Nanobody binder against a STAS domain-containing protein from Jatrophihabitans

The target is a STAS domain-containing protein from an uncultured Jatrophihabitans species, and the sequence used may be only one domain of it. The binder is a nanobody, a single antibody domain that reaches its target mostly through three loops, CDR1, CDR2 and CDR3. Residues are numbered sequentially along each chain as shown, so antibody numbering schemes do not apply.

Target sequence: MDLDIIEDADVDDRAVLLISGSVDLDSRDKLLAAGRESLGRDDVDGLILDLAGVSFVDSTGIGAFVELSRDAEDRDATFSIRNPSPRVQRLVELVGLADAWTASTDS

Starting binder sequence: QVQLVESGGGLVRTGGSLRLSCAASGSDSEDMVYKWYRQAPGLQREWIATIINPRYIFYASSVEGRFTGSRENEETVYLYLNNLEPEDTAVYYCEVIDLLEVEEYWGQGTQVTVSS

Here is the predicted structure of the unmutated complex.
Amino acid sequence: MDLDIIEDADVDDRAVLLISGSVDLDSRDKLLAAGRESLGRDDVDGLILDLAGVSFVDSTGIGAFVELSRDAEDRDATFSIRNPSPRVQRLVELVGLADAWTASTDS
Amino acid sequence: QVQLVESGGGLVRTGGSLRLSCAASGSDSEDMVYKWYRQAPGLQREWIATIINPRYIFYASSVEGRFTGSRENEETVYLYLNNLEPEDTAVYYCEVIDLLEVEEYWGQGTQVTVSS
Repeated sequence: MDLDIIEDADVDDRAVLLISGSVDLDSRDKLLAAGRESLGRDDVDGLILDLAGVSFVDSTGIGAFVELSRDAEDRDATFSIRNPSPRVQRLVELVGLADAWTASTDS
Repeated sequence: QVQLVESGGGLVRTGGSLRLSCAASGSDSEDMVYKWYRQAPGLQREWIATIINPRYIFYASSVEGRFTGSRENEETVYLYLNNLEPEDTAVYYCEVIDLLEVEEYWGQGTQVTVSS
């Protein structure tokens, strides 16, 4: 399934990318390019990936999230995910990355 | 059920090297993430490395530059321990996360002892 990425309005000076489809080897480079472009904006203090439309994530996809998290950290910016499916949430928890990446939706 | 066997531990002098291995069996999953931990006597278990796949391998700052993870295939990972010091003495554990089944499994550990 192809990955679609739509830029949404910023939230508290953080770029928001609406992600739909599968995050895997075939879509990795597209996700990285979009996330890095968002983090390159001068008026951005972070990156939020909205995963409501994401149906599948494998280890390559998890790696891409880690890579964007590192890119954000290198710029003193934040990285977070929101609206993961129960399966994706569980995977991120098992890998040990949930606490760093899951932000309150009220913020 | 996935079973993990760590191996390669032993007694080594300060400055020495060891290669630890973690072998997983009993799963049909083709997508696994491995993590290495250690626990010294009287201390909490410490995360030391995560091997997501051959492209993405991450280390704790405490072992950065001395330890290197690698992945042979979906069922086997290694941890190369270089320039070992007495404070590296610990039981080293492997954890595997099966991304298809969304489950985690642990080995029983392998002892590493570094003498001065």

The structures and the outcomes on this page were all computed: each effect is a structure prediction model's judgment of the interface, and no experiment has confirmed any of them.

The site on the target is built mainly from helical residues. One part holds S59, I62, G63, V66, E67 and R70, and another holds R87, R90, L91, L94 and V95. Greasy side chains (I62, V66, L91, L94, V95) are interspersed with charged ones, mostly arginines. In the starting model, CDR1 of the binder sat near S59 and V95, where D31 hydrogen-bonded to S59 despite having the like-charged D58 nearby, and K35 bonded to the backbone of V95. CDR2 covered the stretch around V66, with Y56 and F58 making most of the contact. CDR3 lay along the other part, with I97, L99 and V102 against its leucines, V95 and nearby residues. Each trial below changed the best design found up to that point, called the current lead.

Trial 1 was the swap from E to R at position 103, in CDR3. When it came to this change, predicted binding to the target stayed where it was, and the current lead was kept. E103 had only a marginal contact with the target's L94, and R103 had the same. Reversing the charge made no clear difference, presumably because the side chain sat at the margin of the contact.

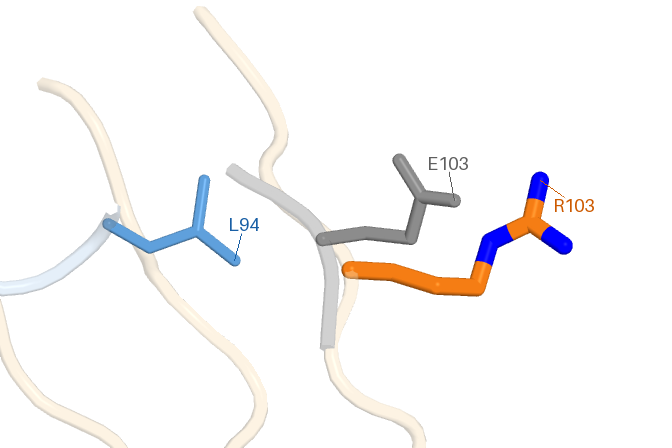
Close-up of E to R at position 103, with the old side chain in gray, the new one in orange and the target's L94 in blue. Throughout, dashed lines are the polar contacts of just the one model drawn; the text follows the consensus of the predictions, so the two can differ.

Trial 2 was the swap from F to I at position 58, in CDR2. With it in place, the current lead was outperformed as a predicted binder of the target, so I58 was carried forward. F58 had lain against the target's V66 and R70, while I58 kept V66 and gave up R70. The contact list therefore got shorter, and it does not explain the gain by itself. One possible reading is that a compact aliphatic side chain suits V66 better than an aromatic ring.

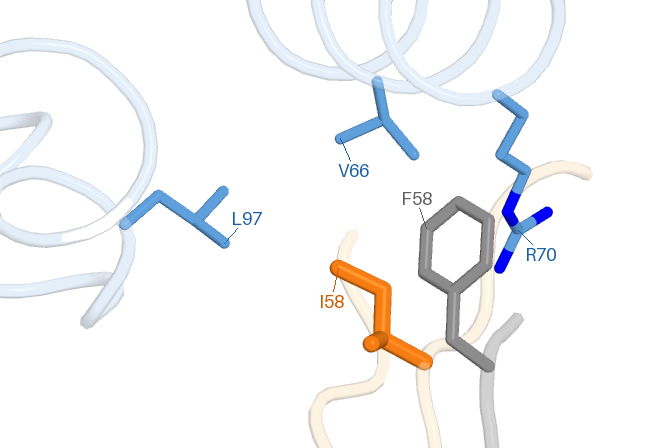
Close-up of F to I at position 58, with the target's V66, R70 and L97.

Trial 3 was the swap from L to G at position 100, in CDR3. This variant, built from the current lead, was predicted to be neither stronger nor weaker toward the target, and L100 stayed. The leucine's link to the target was a hydrogen bond from its backbone to R87, and with glycine only a faint contact with R87 remained. The leucine side chain itself had no listed contact with the target, which may be why removing it cost so little.

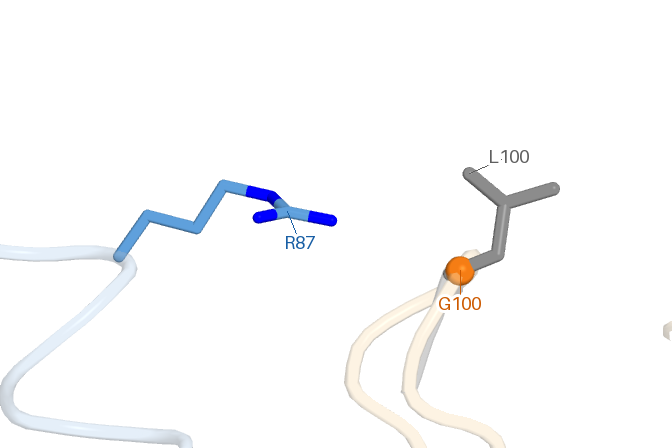
Close-up of L to G at position 100, with the target's R87.

Trial 4 was the swap from Y to V at position 56, in CDR2. The variant was predicted to bind the target more tightly than the current lead, and V56 was carried forward. Y56 had hydrogen-bonded to the target's R28 and E67 and rested against G63 and E67. V56 lost both hydrogen bonds but touched V66 as well as G63 and E67. The likely reason is that an aliphatic side chain beside V66 was worth more here than the tyrosine's polar contacts.

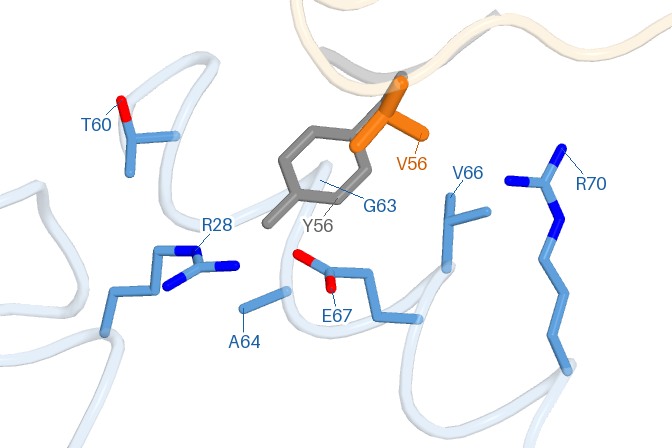
Close-up of Y to V at position 56, with the target's R28, T60, G63, A64, V66, E67 and R70.

Trial 5 was the swap from V to A at the same position, 56. When it came to this change, predicted binding to the target got worse, and V56 was kept. The valine's contacts with G63, V66 and E67 shrank to a slight touch on G63, and the neighboring R55 of the binder also lost its contact with the target's R28. Alanine is hydrophobic too, but smaller, so the drop probably reflects lost contact area.

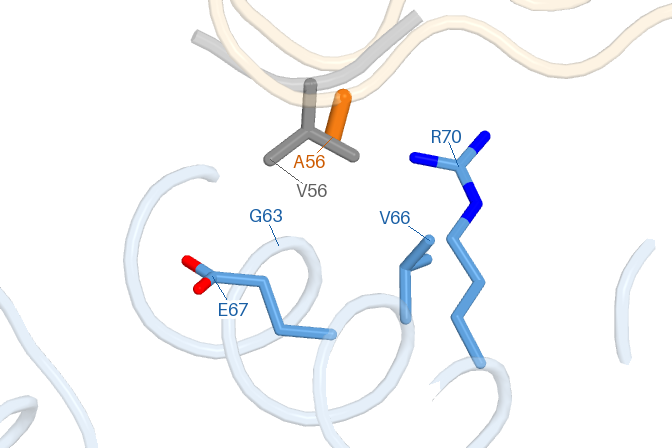
Close-up of V to A at position 56, with the target's G63, V66, E67 and R70.

Trial 6 was the swap from Y to F at position 34, in CDR1. With it in place, the current lead was matched as a predicted binder of the target, and Y34 stayed. Neither side chain had a lasting contact with the target, though I52 of the binder picked up a contact with the target's V95. The swap removes a single hydroxyl group, and at a spot away from the target that would be expected to matter little.

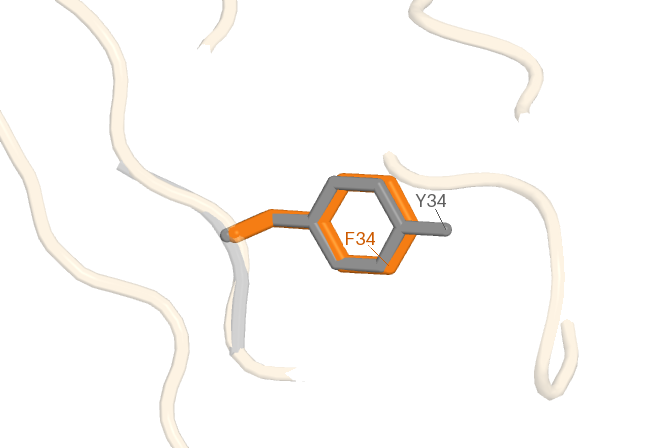
Close-up of Y to F at position 34, where no target residue is close enough to be drawn.

Trial 7 combined two swaps, V to S at position 56 in CDR2 and V to F at position 102 in CDR3. This variant, built from the current lead, was predicted to be much the weaker binder of the target, and neither swap was kept. S56 was left with a slight touch on G63, whereas F102 still met the target, trading R87 for L94 while holding R90 and L91. Elsewhere the binder lost K35's bond to the backbone of V95, L99's contact with D58 and L100's backbone bond to R87. A small polar side chain in place of V56 probably contributed, but the two swaps were never separated, so the share due to F102 is unknown.

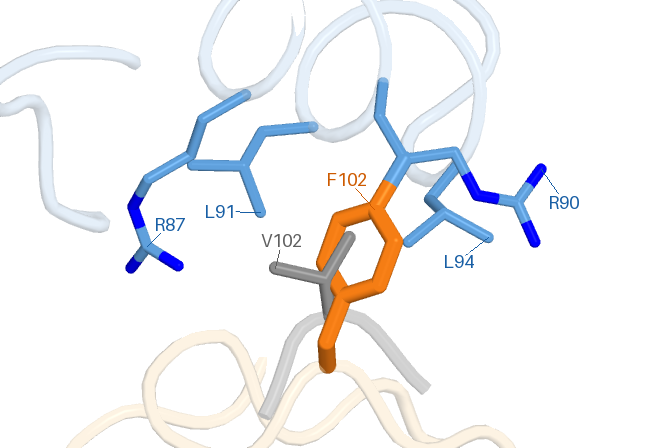
Close-up of V to F at position 102, from the variant that also carried V to S at position 56, with the target's R87, R90, L91 and L94.

Trial 8 was the swap from E to Q at position 101, in CDR3. The variant was predicted to bind the target about as tightly as the current lead, and E101 stayed. Neither side chain had a lasting contact with the target. The swap removes a negative charge at nearly constant size, and the lack of effect suggests that this charge did little for binding.

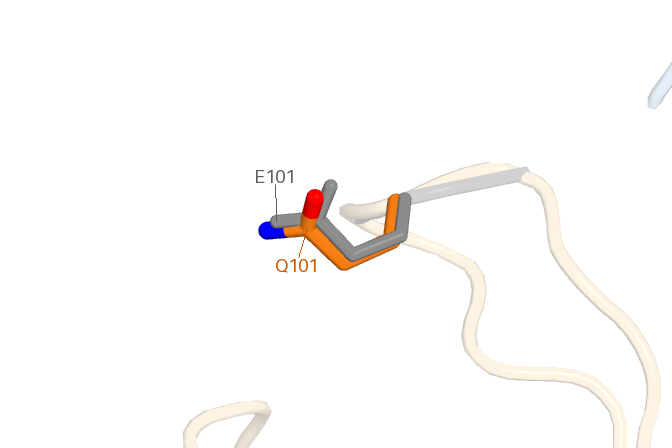
Close-up of E to Q at position 101, where no target residue is close enough to be drawn.

Trial 9 was the swap from K to R at position 35, in CDR1. When it came to this change, predicted binding to the target stayed where it was, and K35 was kept. The lysine side chain had hydrogen-bonded to the backbone of the target's L94 and V95 while lying against V95. Arginine kept only the contact with V95. Both side chains are long and positively charged, and the lost bonds had no visible cost in the prediction.

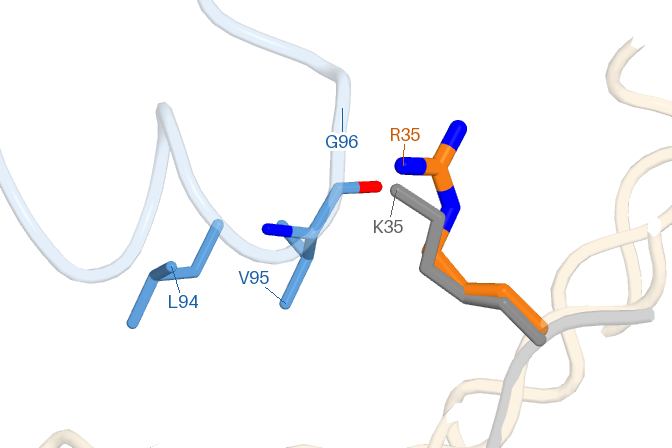
Close-up of K to R at position 35, with the target's L94, V95 and G96.

Trial 10 was the swap from E to Q at position 104, near the end of CDR3. With it in place, the current lead was again matched as a predicted binder of the target, and E104 stayed. Both side chains made only a light contact with the target's L94. Since L94 is hydrophobic, it presumably gains little from either a charged or a neutral polar partner.

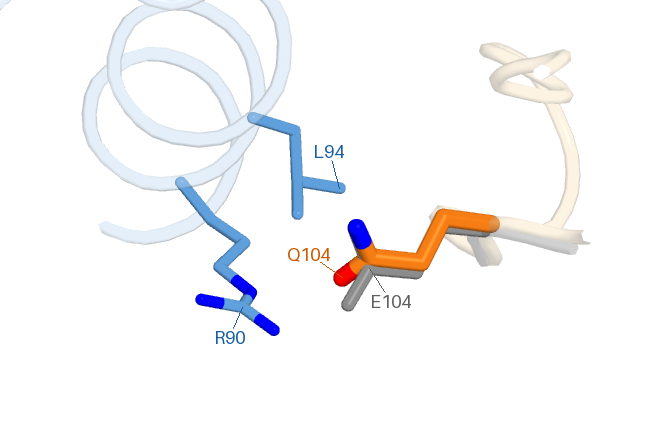
Close-up of E to Q at position 104, with the target's R90 and L94.

Trial 11 was the swap from E to Y at position 104. This variant, built from the current lead, was predicted to be neither stronger nor weaker toward the target, so E104 stayed again. Y104 did make a fuller contact with L94, as a large aromatic side chain can. At the same time, K35 lost its contact with V95 and L100 lost its backbone bond to R87, which may have offset the gain.

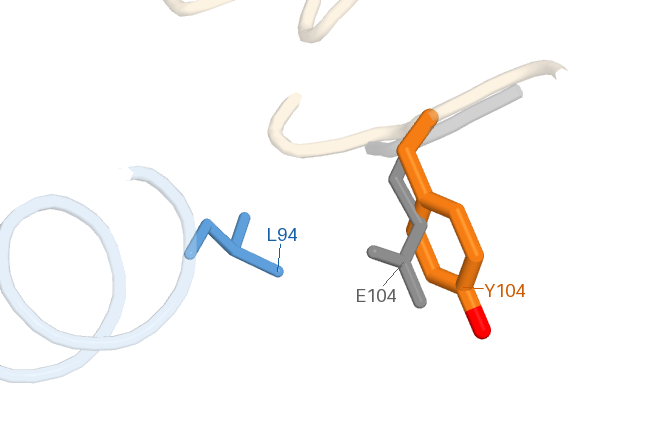
Close-up of E to Y at position 104, with the target's L94.

Trial 12 combined two swaps, V to I at position 33 in CDR1 and N to T at position 53 in CDR2. The variant was predicted to bind the target more tightly than the current lead, and both swaps were carried forward. V33 had touched the target's V95, while I33 lay against S59 and I62. N53 had hydrogen-bonded to the backbone of S59, and T53 rested against S59 instead. R55 lost its contact with R28. The extra aliphatic contact with I62 is a plausible source of the gain, but the swaps were tried only together, so neither can be credited alone.

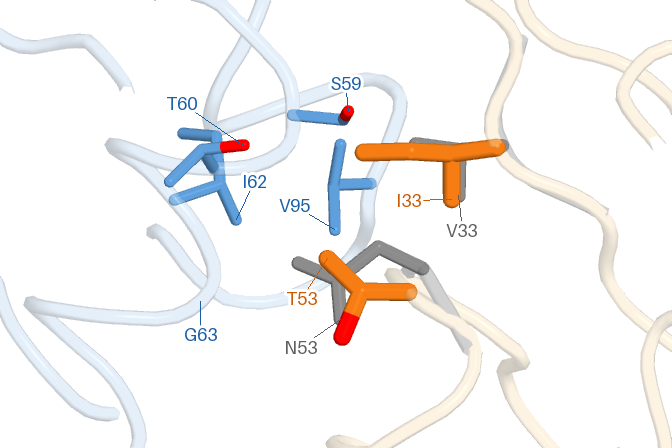
Close-up of V to I at position 33 and N to T at position 53, with the target's S59, T60, I62, G63 and V95.

Trial 13 was the swap from S to Y at position 29, in CDR1. When it came to this change, predicted binding to the target stayed where it was, and S29 was kept. Neither the small serine nor the much larger tyrosine had a lasting contact with the target. Size alone evidently did not bring this position into the interface.

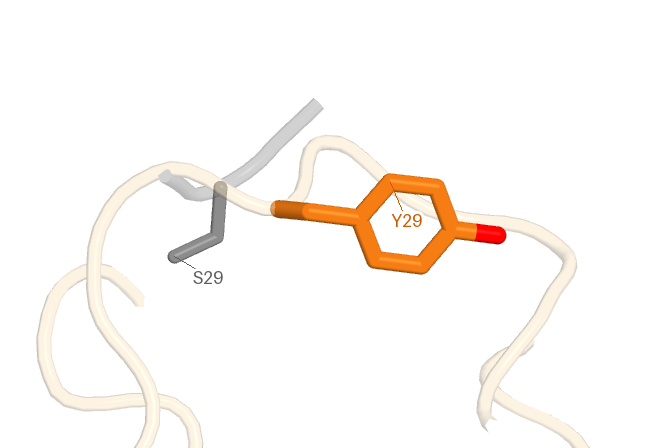
Close-up of S to Y at position 29, where no target residue is close enough to be drawn.

Trial 14 returned to the swap from E to R at position 103, now on a lead that had changed at four positions since trial 1. With it in place, the current lead was matched as a predicted binder of the target, and E103 stayed. Both side chains had the same marginal contact with L94 as before, so the earlier reading still fits: charge at this position seems to matter little.

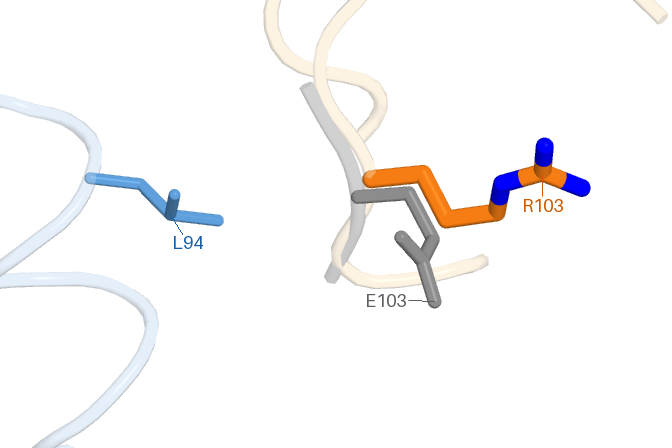
Close-up of E to R at position 103 on the later lead, with the target's L94.

Trial 15 returned to the swap from V to A at position 56, also on the newer lead. The variant was predicted to be the weaker binder of the target, and V56 was kept. The valine's contacts with G63, V66 and E67 gave way to faint touches on G63, V66 and R70. As in trial 5, the smaller side chain probably left too little contact.

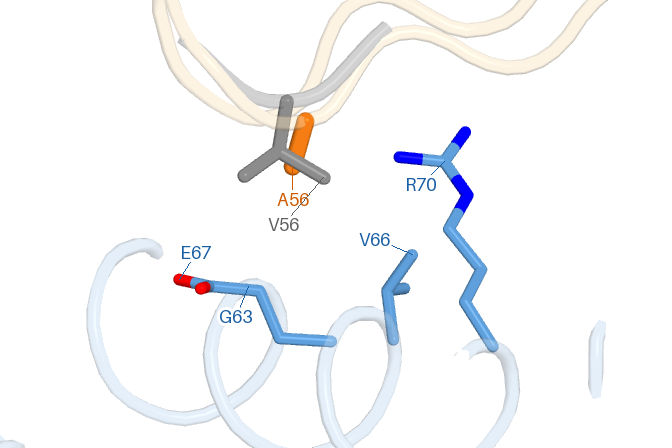
Close-up of V to A at position 56 on the later lead, with the target's G63, V66, E67 and R70.

Trial 16 was the swap from R to N at position 55, in CDR2. The variant was predicted to bind the target about as tightly as the current lead, and R55 stayed. R55 had sat close to the target's R28, two positive charges side by side, and N55 had no lasting contact. Removing the like charge might have been expected to help, but no gain appeared, so any repulsion was probably minor.

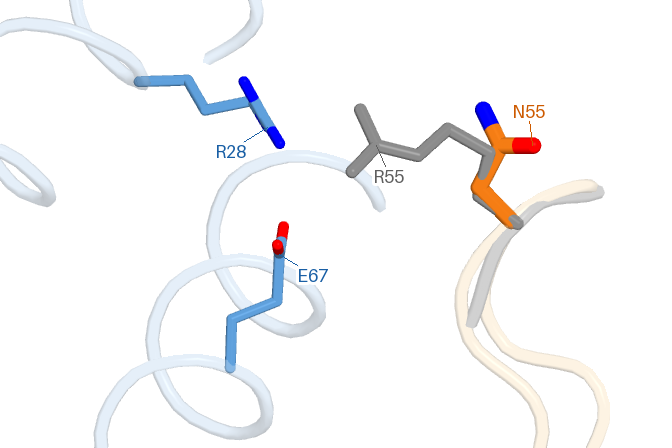
Close-up of R to N at position 55, with the target's R28 and E67.

Trial 17 was the swap from R to G at position 55. When it came to this change, predicted binding to the target once more stayed where it was, and R55 was kept. Glycine has no side chain to reach the target, and the contact near R28 was gone. Together with the asparagine result, this suggests that the arginine neither helped nor hurt much.

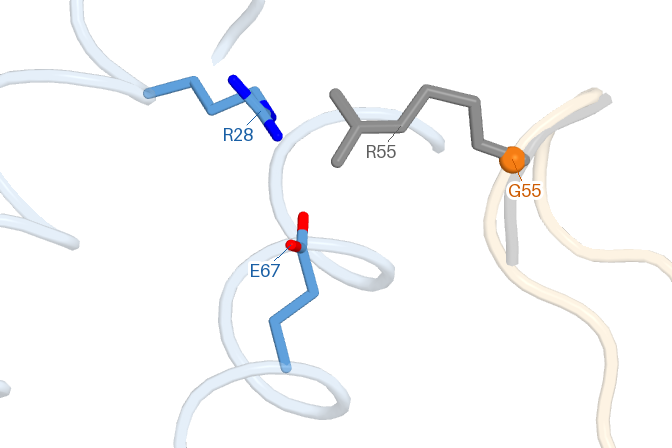
Close-up of R to G at position 55, with the target's R28 and E67.

The best design was therefore the lead from trial 12, which differs from the start by I33, T53, V56 and I58. It was predicted to be a far better binder than the starting design.

Final binder sequence: QVQLVESGGGLVRTGGSLRLSCAASGSDSEDMIYKWYRQAPGLQREWIATIITPRVIIYASSVEGRFTGSRENEETVYLYLNNLEPEDTAVYYCEVIDLLEVEEYWGQGTQVTVSS

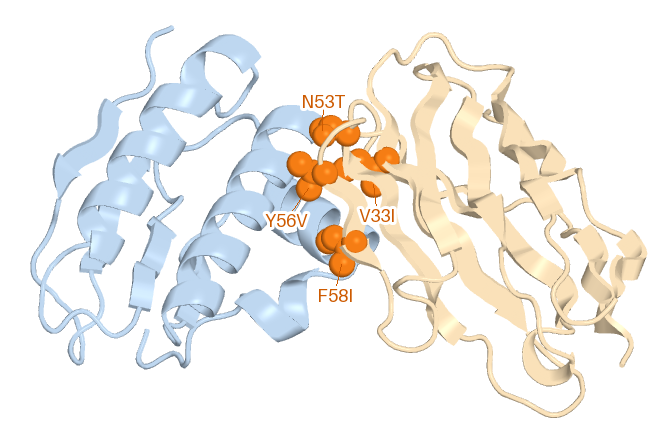
The whole final complex, with the target in pale blue, the binder in pale orange and the side chains that differ from the start as orange spheres.

What this target wants from a binder, as far as the predictions go, is a close aliphatic fit around V66. Position 56 is the best supported case: they favor valine there over tyrosine, and over alanine on two different leads. Serine appeared only in a pair that did much worse, which agrees with the pattern without proving it. At position 58 they favor isoleucine over phenylalanine. Near S59 and I62 they favor isoleucine at 33 together with threonine at 53, with the credit still shared between them.

Other positions supply much of the modelled contact but were not tested on their own. D31 bonds to S59, I97 and L99 lie against the hydrophobic residues of the second part of the site, and V102 sits among R87, R90 and L91. Keeping them is the cautious choice. K35 bonds to the backbone of L94 and V95, yet arginine did equally well, so a long positive side chain seems to be enough.

The main thing to avoid is a small side chain at 56. Polar contacts are also no guarantee of a gain, since the tyrosine there had two hydrogen bonds and was still outranked by valine. The swaps tried at 29, 34, 55, 100, 101, 103 and 104 changed little in the predictions, so those positions look tolerant, and further effort is better spent where the binder meets V66, S59 and I62.